Side-chain substitutions in a nanobody against bacterial ADP-ribose pyrophosphatase

The starting design is a 118-residue nanobody that sits against a bacterial ADP-ribose pyrophosphatase mainly through its CDR2 and CDR3 loops. Every structure and binding effect described here is computed, not measured.

Target sequence: MHPGPRRSRGAPLIVKSPAVGVGGLIIRPDGRVLVVRRAHPPGAGSWSLPGGKVRPGERLQEALRREMLEETGLSVLVGPLLDVVEVLREGFHYVVIDYLCTPLGDADMARASDDASELRWVTEQAAQSEDLGLTPEVLRVIDRGLTAWSGTLDEQD

Starting nanobody: QVQLVESGGGLVQPGGSLRLSCAASGFTFSDFYMNWYRQVPGQGLEWVTSINIVSHPNYADSVKGRFTVSRDNPKSTVSLQMNSLKPEDTGVYYCMASDEFLWDLQHWGQGTQVTVSS

Predicted starting complex, target first:
Amino acid sequence: MHPGPRRSRGAPLIVKSPAVGVGGLIIRPDGRVLVVRRAHPPGAGSWSLPGGKVRPGERLQEALRREMLEETGLSVLVGPLLDVVEVLREGFHYVVIDYLCTPLGDADMARASDDASELRWVTEQAAQSEDLGLTPEVLRVIDRGLTAWSGTLDEQD
Amino acid sequence: QVQLVESGGGLVQPGGSLRLSCAASGFTFSDFYMNWYRQVPGQGLEWVTSINIVSHPNYADSVKGRFTVSRDNPKSTVSLQMNSLKPEDTGVYYCMASDEFLWDLQHWGQGTQVTVSS
């Protein structure tokens, strides 16, 4: 008997290789960070950081710049690594690598891709609100990124 | 060994209410988004609602304000309270667990029939 409708069947006995993803914490000059809202099921309406999968032959920072441009319309300067998340579940292995990013141009030019219903610049306080439902992993990246970003401001002047 | 079992379906008149439940086993329930889908006869699957790992819900426009999803991580259950039911809510309702990093990793239940008819 098949479990549910025939959309996909997960029963891989062997995982060929880990998949790798990148995520970007884009911080604008006023200290707000960019979150994106997923447009389509599964997960429609969920808020998270912009990001996506690394392609074969693609370097991590290359993937990050591509994903930020595709999902947010922004070209970014890639900063320090903020977090590495390993997701090991039966039948797959996924590694997510999160970087601090700053916009190379006007942050007001950000726009949602077809895969996102909305972009929002949020303060740290708004990010911690239950209204967005951000997961602990995302909140940790935001905290680490704002800490690192604040340190660079202190070194100016 | 992964198992999702829906219950609580039945026949109800328009304007009535039903509460669906989904019991999960064989995986770490608290790590997964929980979803409800429905299959209307002669049509494909329609997403109804999701609830994330911190219990934040999202709803399809057609059910907002009428349906409420909740989860009980200690009991590994997700529930769907359906109020103000309409004939167009008729269908087989499926519980689905999904992963936030790889949305194609999905575990599906067997479904429970909901029929809204006078």

Residues are numbered sequentially along each chain, not by an antibody scheme. The binder's CDR2 lies along target residues Asp131 to Pro136. CDR3 covers a largely hydrophobic strand surface that includes target Val87, Phe92 and Tyr94, and also reaches the loop around Pro42. CDR1 meets target Arg89. Each candidate is compared with its parent, the best design so far.

In the F32E variant, predicted recognition of the target is far poorer. The parent's Phe32, in CDR1, rests against target Arg89, whereas the variant cannot be placed reliably. Although glutamate could in principle pair with arginine, the result suggests that an aromatic face serves better here. Phe32 stays.

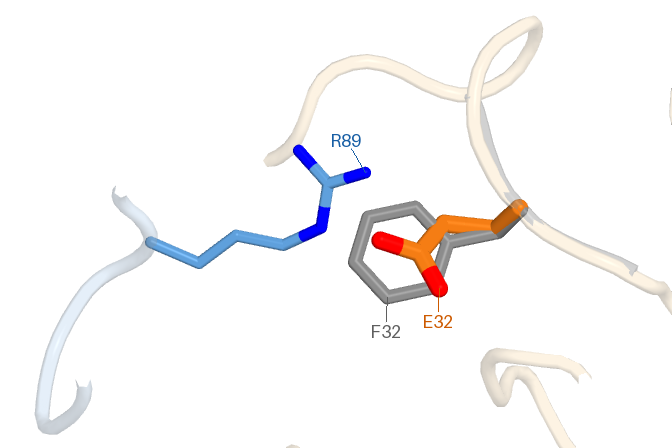
F32E is overlaid on the parent's pose beside target Arg89, with the old side chain gray, the new one orange and the target blue. Here and below, any dashes link polar atoms that lie close in one sampled model; the text counts only contacts that most of the models share.

Together, S98T and D104E make predicted binding stronger. In CDR3, residue 98 only grazes target Pro42 as either serine or threonine. Asp104 has no steady partner, but the longer Glu104 forms a salt bridge with target Lys53, and a close approach between binder Glu100 and the like-charged target Glu137 disappears. Better electrostatics is a plausible explanation, though neither substitution is tested alone. This candidate becomes the parent.

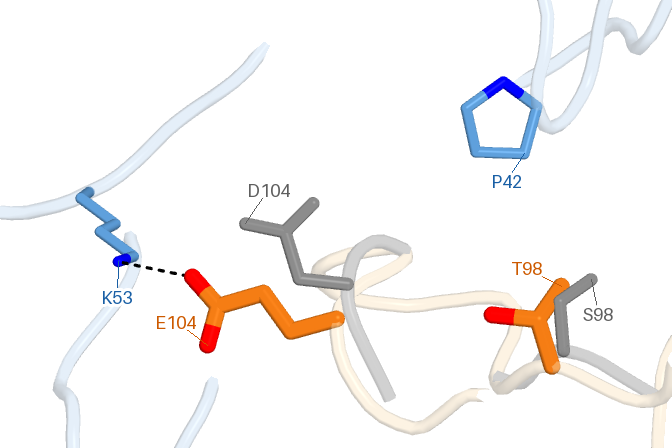
S98T and D104E are shown with target Pro42 and Lys53.

The binder is changed by V54N, and what follows for predicted binding is severe impairment. Val54 in CDR2 lies against target Gly133 and Pro136; with asparagine, no dependable pose emerges. A polar amide is probably a poor partner for the nonpolar proline ring. The parent is kept.

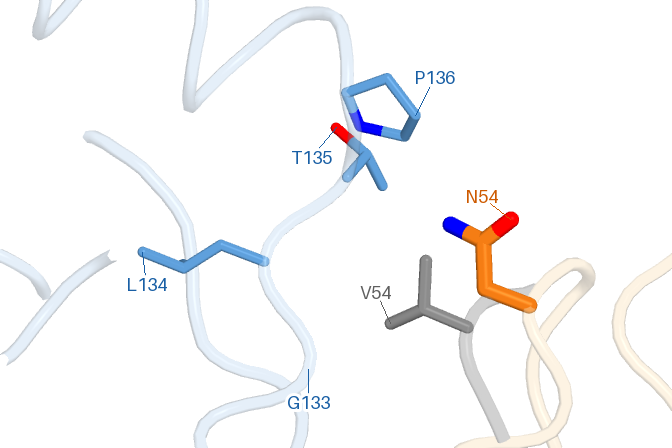
V54N is shown with target residues Gly133 to Pro136.

Carrying F101L, the binder forms an interaction that is predicted to be weaker than the parent's. Phe101 in CDR3 touches target Val87, Val96 and Glu137. Leucine keeps both valines and adds Val85 and Tyr94, but no longer reaches Glu137. Gains elsewhere, including a hydrogen bond from binder Asn58 to target Arg37, do not compensate. The site may prefer a flat ring that extends to Glu137, and leucine is not adopted.

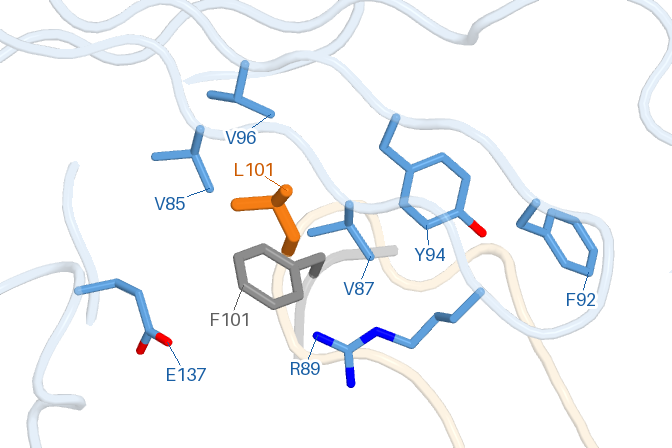
F101L is shown with target Val85, Val87, Tyr94, Val96 and Glu137.

In the L105F variant, modelled recognition is intact, about level with the parent's. Either side chain at this CDR3 position leans on target Phe92, so the contact seems to accept both aliphatic and aromatic bulk. Binder Phe101 meanwhile loses touch with target Glu137. With no clear gain, Leu105 stays.

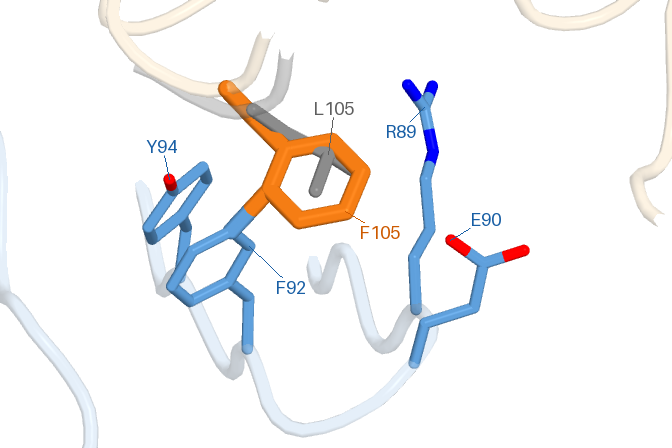
L105F is shown with target Arg89, Glu90, Phe92 and Tyr94.

F101H makes computed binding stronger. Histidine preserves the phenylalanine's contacts with target Val87, Val96 and Glu137, adds Tyr94, and forms a hydrogen bond to Glu137. Binder Asp99 also regains the salt bridge to target Arg89 that it has in the starting design. Read alongside the leucine result, this suggests that a polar ring suits the border between a hydrophobic patch and a carboxylate, because it can satisfy both. His101 is carried forward.

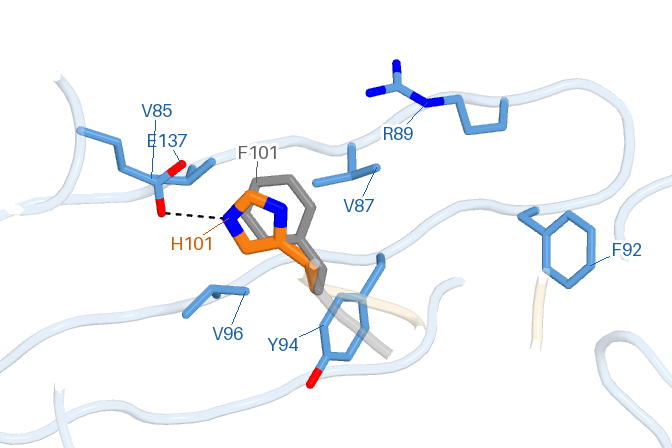
F101H is shown with target Val87, Tyr94, Val96 and Glu137.

The binder is changed by D31Y and L105M, and the expected consequence is a large impairment. In CDR1, Tyr31 settles against target Arg89, which Asp31 only brushes in the parent. Met105 keeps the leucine's contact with target Phe92 but not with Arg89. Binder Phe32 shifts from target Arg89 to Phe92, and binder Asp99 loses its salt bridge. This disturbance around Arg89 may outweigh new hydrogen bonds from binder Thr28 to target Glu90, but it cannot be assigned to either substitution. Both are dropped.

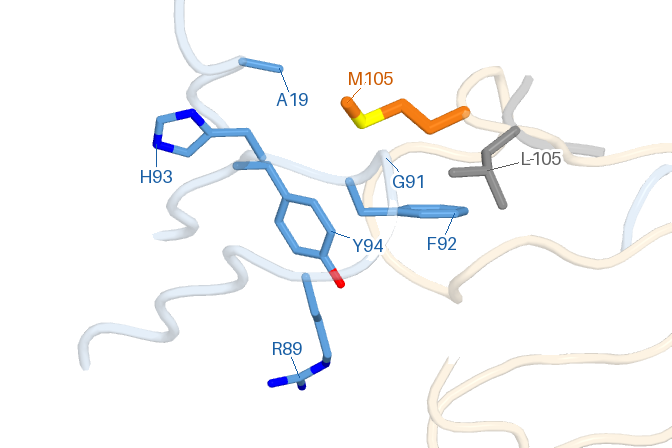
L105M is shown with target Arg89, Phe92 and Tyr94.

Carrying N58D, L105S and Q106Y, the binder is predicted to interact far more weakly than the parent does. Beforehand, Asn58 in CDR2 meets target Gly45, Leu105 meets Arg89 and Phe92, and Gln106 in CDR3 skims Pro42. The variant has no trustworthy pose. Serine's lack of hydrophobic bulk is one possible cause, and the added charge at 58 is another. The parent stands.

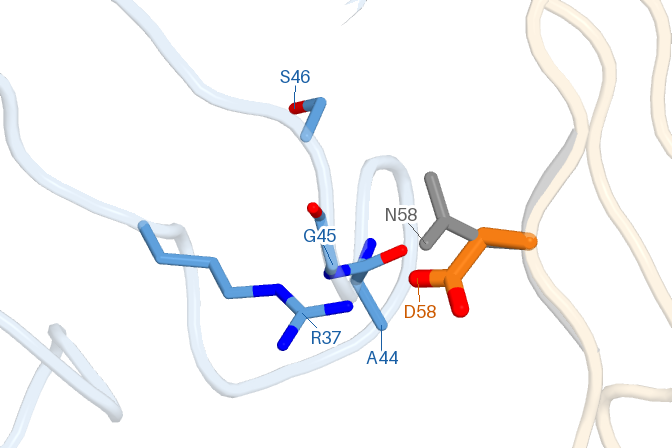
N58D is overlaid on the parent's pose near target Arg37 and Gly45.

In the N52V variant, predicted recognition is much poorer. Asn52 in CDR2 hydrogen-bonds to the backbone of target Gly133. A valine side chain cannot make that bond, which may be why the variant finds no convincing position on the target. Asn52 is retained.

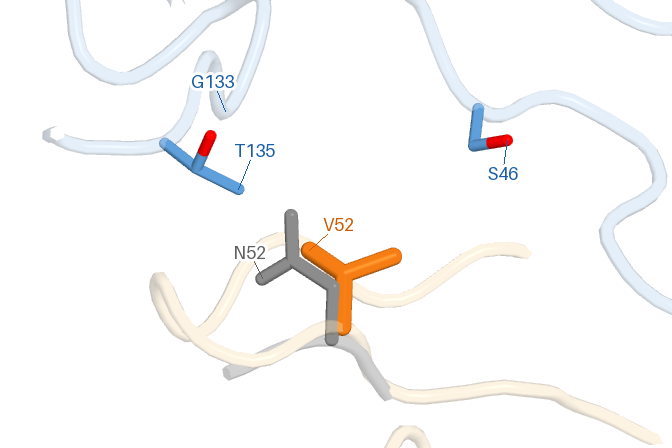
N52V is overlaid on the parent's pose near target Ser46, Gly133 and Thr135.

I53Y makes modelled binding far weaker. Ile53 in CDR2 sits against target Thr135, and with tyrosine the placement of the binder becomes uncertain. The long ring may not fit where a compact, branched side chain does, although there are no reliable contacts to confirm this. Ile53 stays.

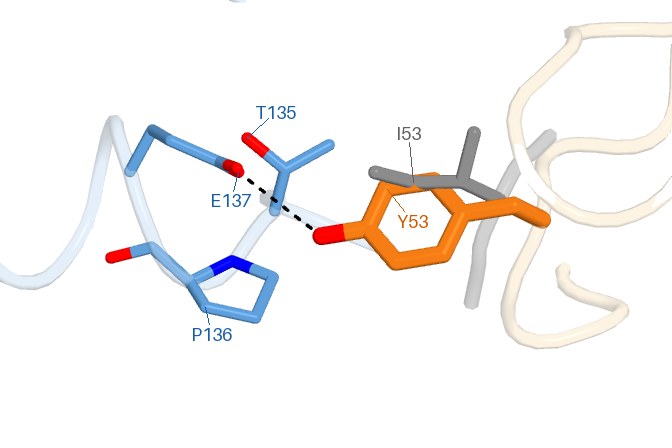
I53Y is shown with target Thr135, Pro136 and Glu137.

The binder is changed by W103Y, and what follows for predicted binding is heavy impairment. Trp103 in CDR3 lies against target Arg38, Pro42 and Gly43, while the tyrosine variant has no well-defined pose. Aromatic character alone appears insufficient, perhaps because covering this loop takes the broader indole ring. Trp103 is kept.

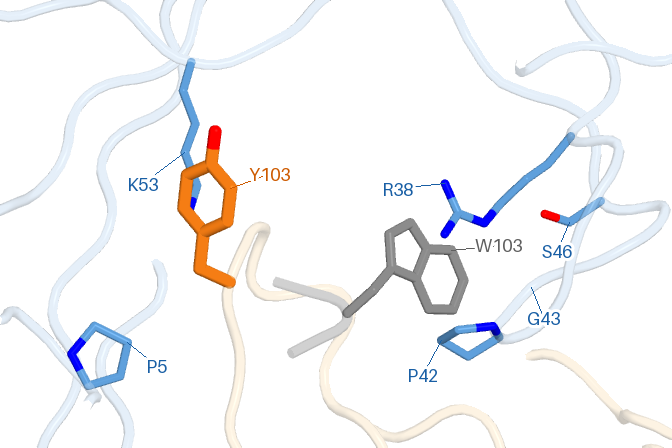
W103Y is overlaid on the parent's pose near target Arg38, Pro42 and Gly43.

Carrying D31P, E100P and L102I, the binder forms an interaction that is predicted to be stronger than the parent's. Pro31 makes fuller contact with target Arg89 than the aspartate does. In CDR3, Pro100 has no steady partner, where Glu100 only grazes target Thr135. Ile102 extends the leucine's contact with target Phe92 to Val87 and Tyr94.

Elsewhere, binder Glu104 gains contact with target Phe92, while Leu105 and His107 reach target Glu90, the histidine through a hydrogen bond. Binder Tyr33 and His101 lose touch with target Gly43 and Val96, respectively. Broader coverage of the strands and stiffening of the loops by proline could both contribute, but their effects are not separated. All three substitutions enter the new parent.

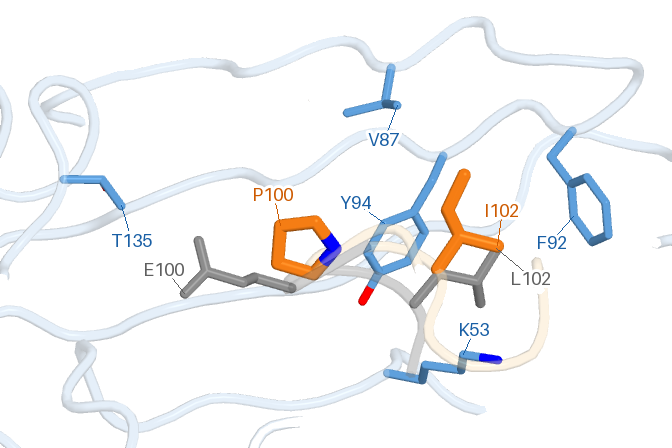
L102I and E100P are shown with target Val87, Phe92, Tyr94 and Thr135.

In the variant with H101F, I102L and Q106E, computed recognition is far poorer. The parent's His101 hydrogen-bonds to target Glu137, its Ile102 covers target Val87, Phe92 and Tyr94, and its Gln106 just reaches target Pro42. The variant cannot be positioned with confidence. Reverting 101 and 102 may give up that bond and some packing, though the new charge at 106 could also matter. None is adopted.

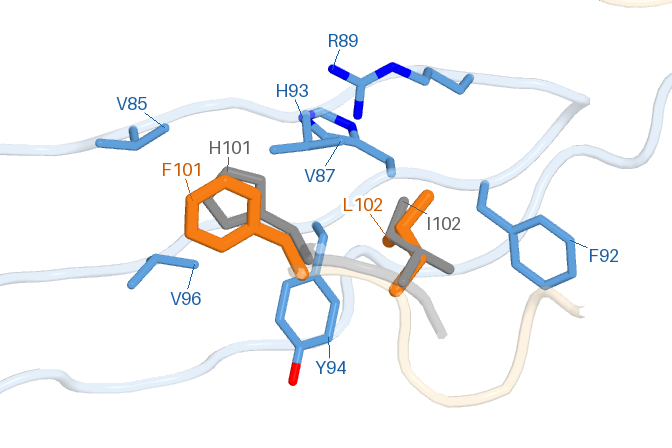
H101F and I102L are shown with target Val87, Phe92, Tyr94 and Val96.

Together, H56W and W103Y make predicted binding much weaker. His56 in CDR2 hydrogen-bonds to the backbone of target Asp131 and touches Leu132 and Gly133, while Trp103 still covers the target's Pro42 loop. No reliable pose remains. Since W103Y alone is very damaging in the previous parent, this candidate says little about tryptophan at 56. Both substitutions are discarded.

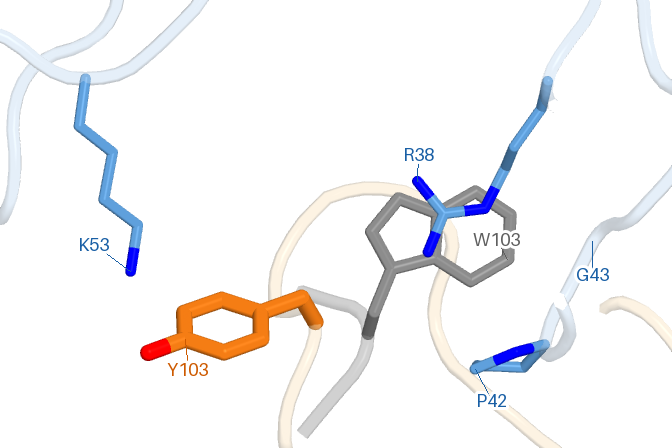
W103Y is overlaid on the parent's pose beside target Arg38, Pro42, Gly43 and Lys53.

The binder is changed by N58L, and modelled binding suffers greatly. In this parent, Asn58 hydrogen-bonds to target Arg37 and rests on Gly45. Leucine is similar in size but has no polar group, so losing that bond may explain why the variant has no settled placement. Asn58 stays.

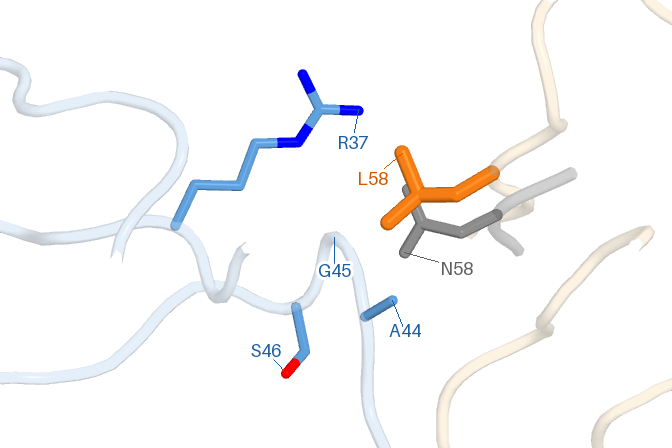
N58L is shown with target Arg37, Ala44, Gly45 and Ser46.

Carrying P31W and L105G, the binder is expected to interact far more weakly than the parent does. Pro31 meets target Arg89, and Leu105 spans target Arg89, Glu90 and Phe92; the variant's position is uncertain. Tryptophan may crowd the arginine, while glycine removes a hydrophobic side chain and may loosen CDR3. Either could be responsible, and the parent is kept.

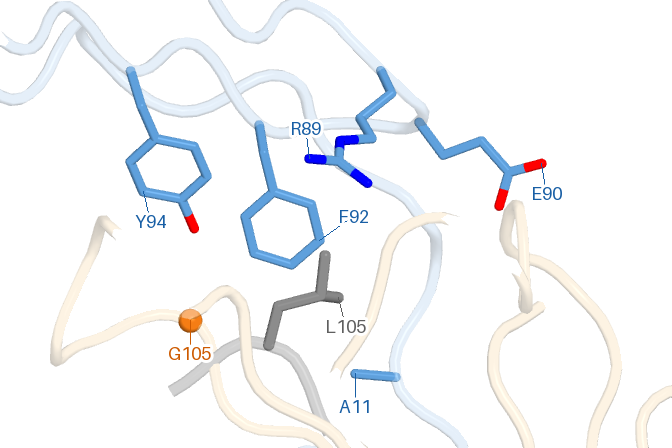
L105G is shown with target Arg89, Glu90, Phe92 and Tyr94.

The best design overall carries D31P, S98T, E100P, F101H, L102I and D104E. It is predicted to bind far better than the starting nanobody, and its interface is modelled with confidence.

Final nanobody: QVQLVESGGGLVQPGGSLRLSCAASGFTFSPFYMNWYRQVPGQGLEWVTSINIVSHPNYADSVKGRFTVSRDNPKSTVSLQMNSLKPEDTGVYYCMATDPHIWELQHWGQGTQVTVSS

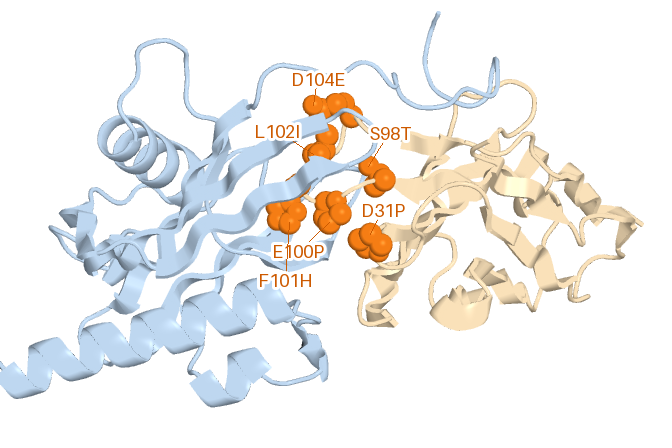
The final complex is shown with the target pale blue, the binder pale orange and the side chains that differ from the start as orange spheres.

Against this target, the predictions favor a CDR3 that combines hydrophobic coverage with polar contacts at the edges. Binder position 101 suits a ring that can lie on target Val87 and Tyr94 while hydrogen-bonding to Glu137. Positions 102 and 105 suit sizeable hydrophobic side chains over target Phe92, here isoleucine and leucine, and 103 suits tryptophan against the Pro42 loop. Target Arg89 is met by binder Pro31, the ring of Phe32 and the charge of Asp99. Binder Glu104 ends up against target Phe92, so its earlier salt bridge seems dispensable.

In CDR2, the predictions favor keeping hydrogen-bonding side chains at 52, 56 and 58 and compact hydrophobic ones at 53 and 54. They argue against an acid at 32, aliphatic replacements at 52, 58 or 101, a large ring at 53, an amide at 54 and a smaller ring at 103. Bulky aromatics at 31 and very small residues at 105 also look unfavorable, though that evidence comes only from combined substitutions.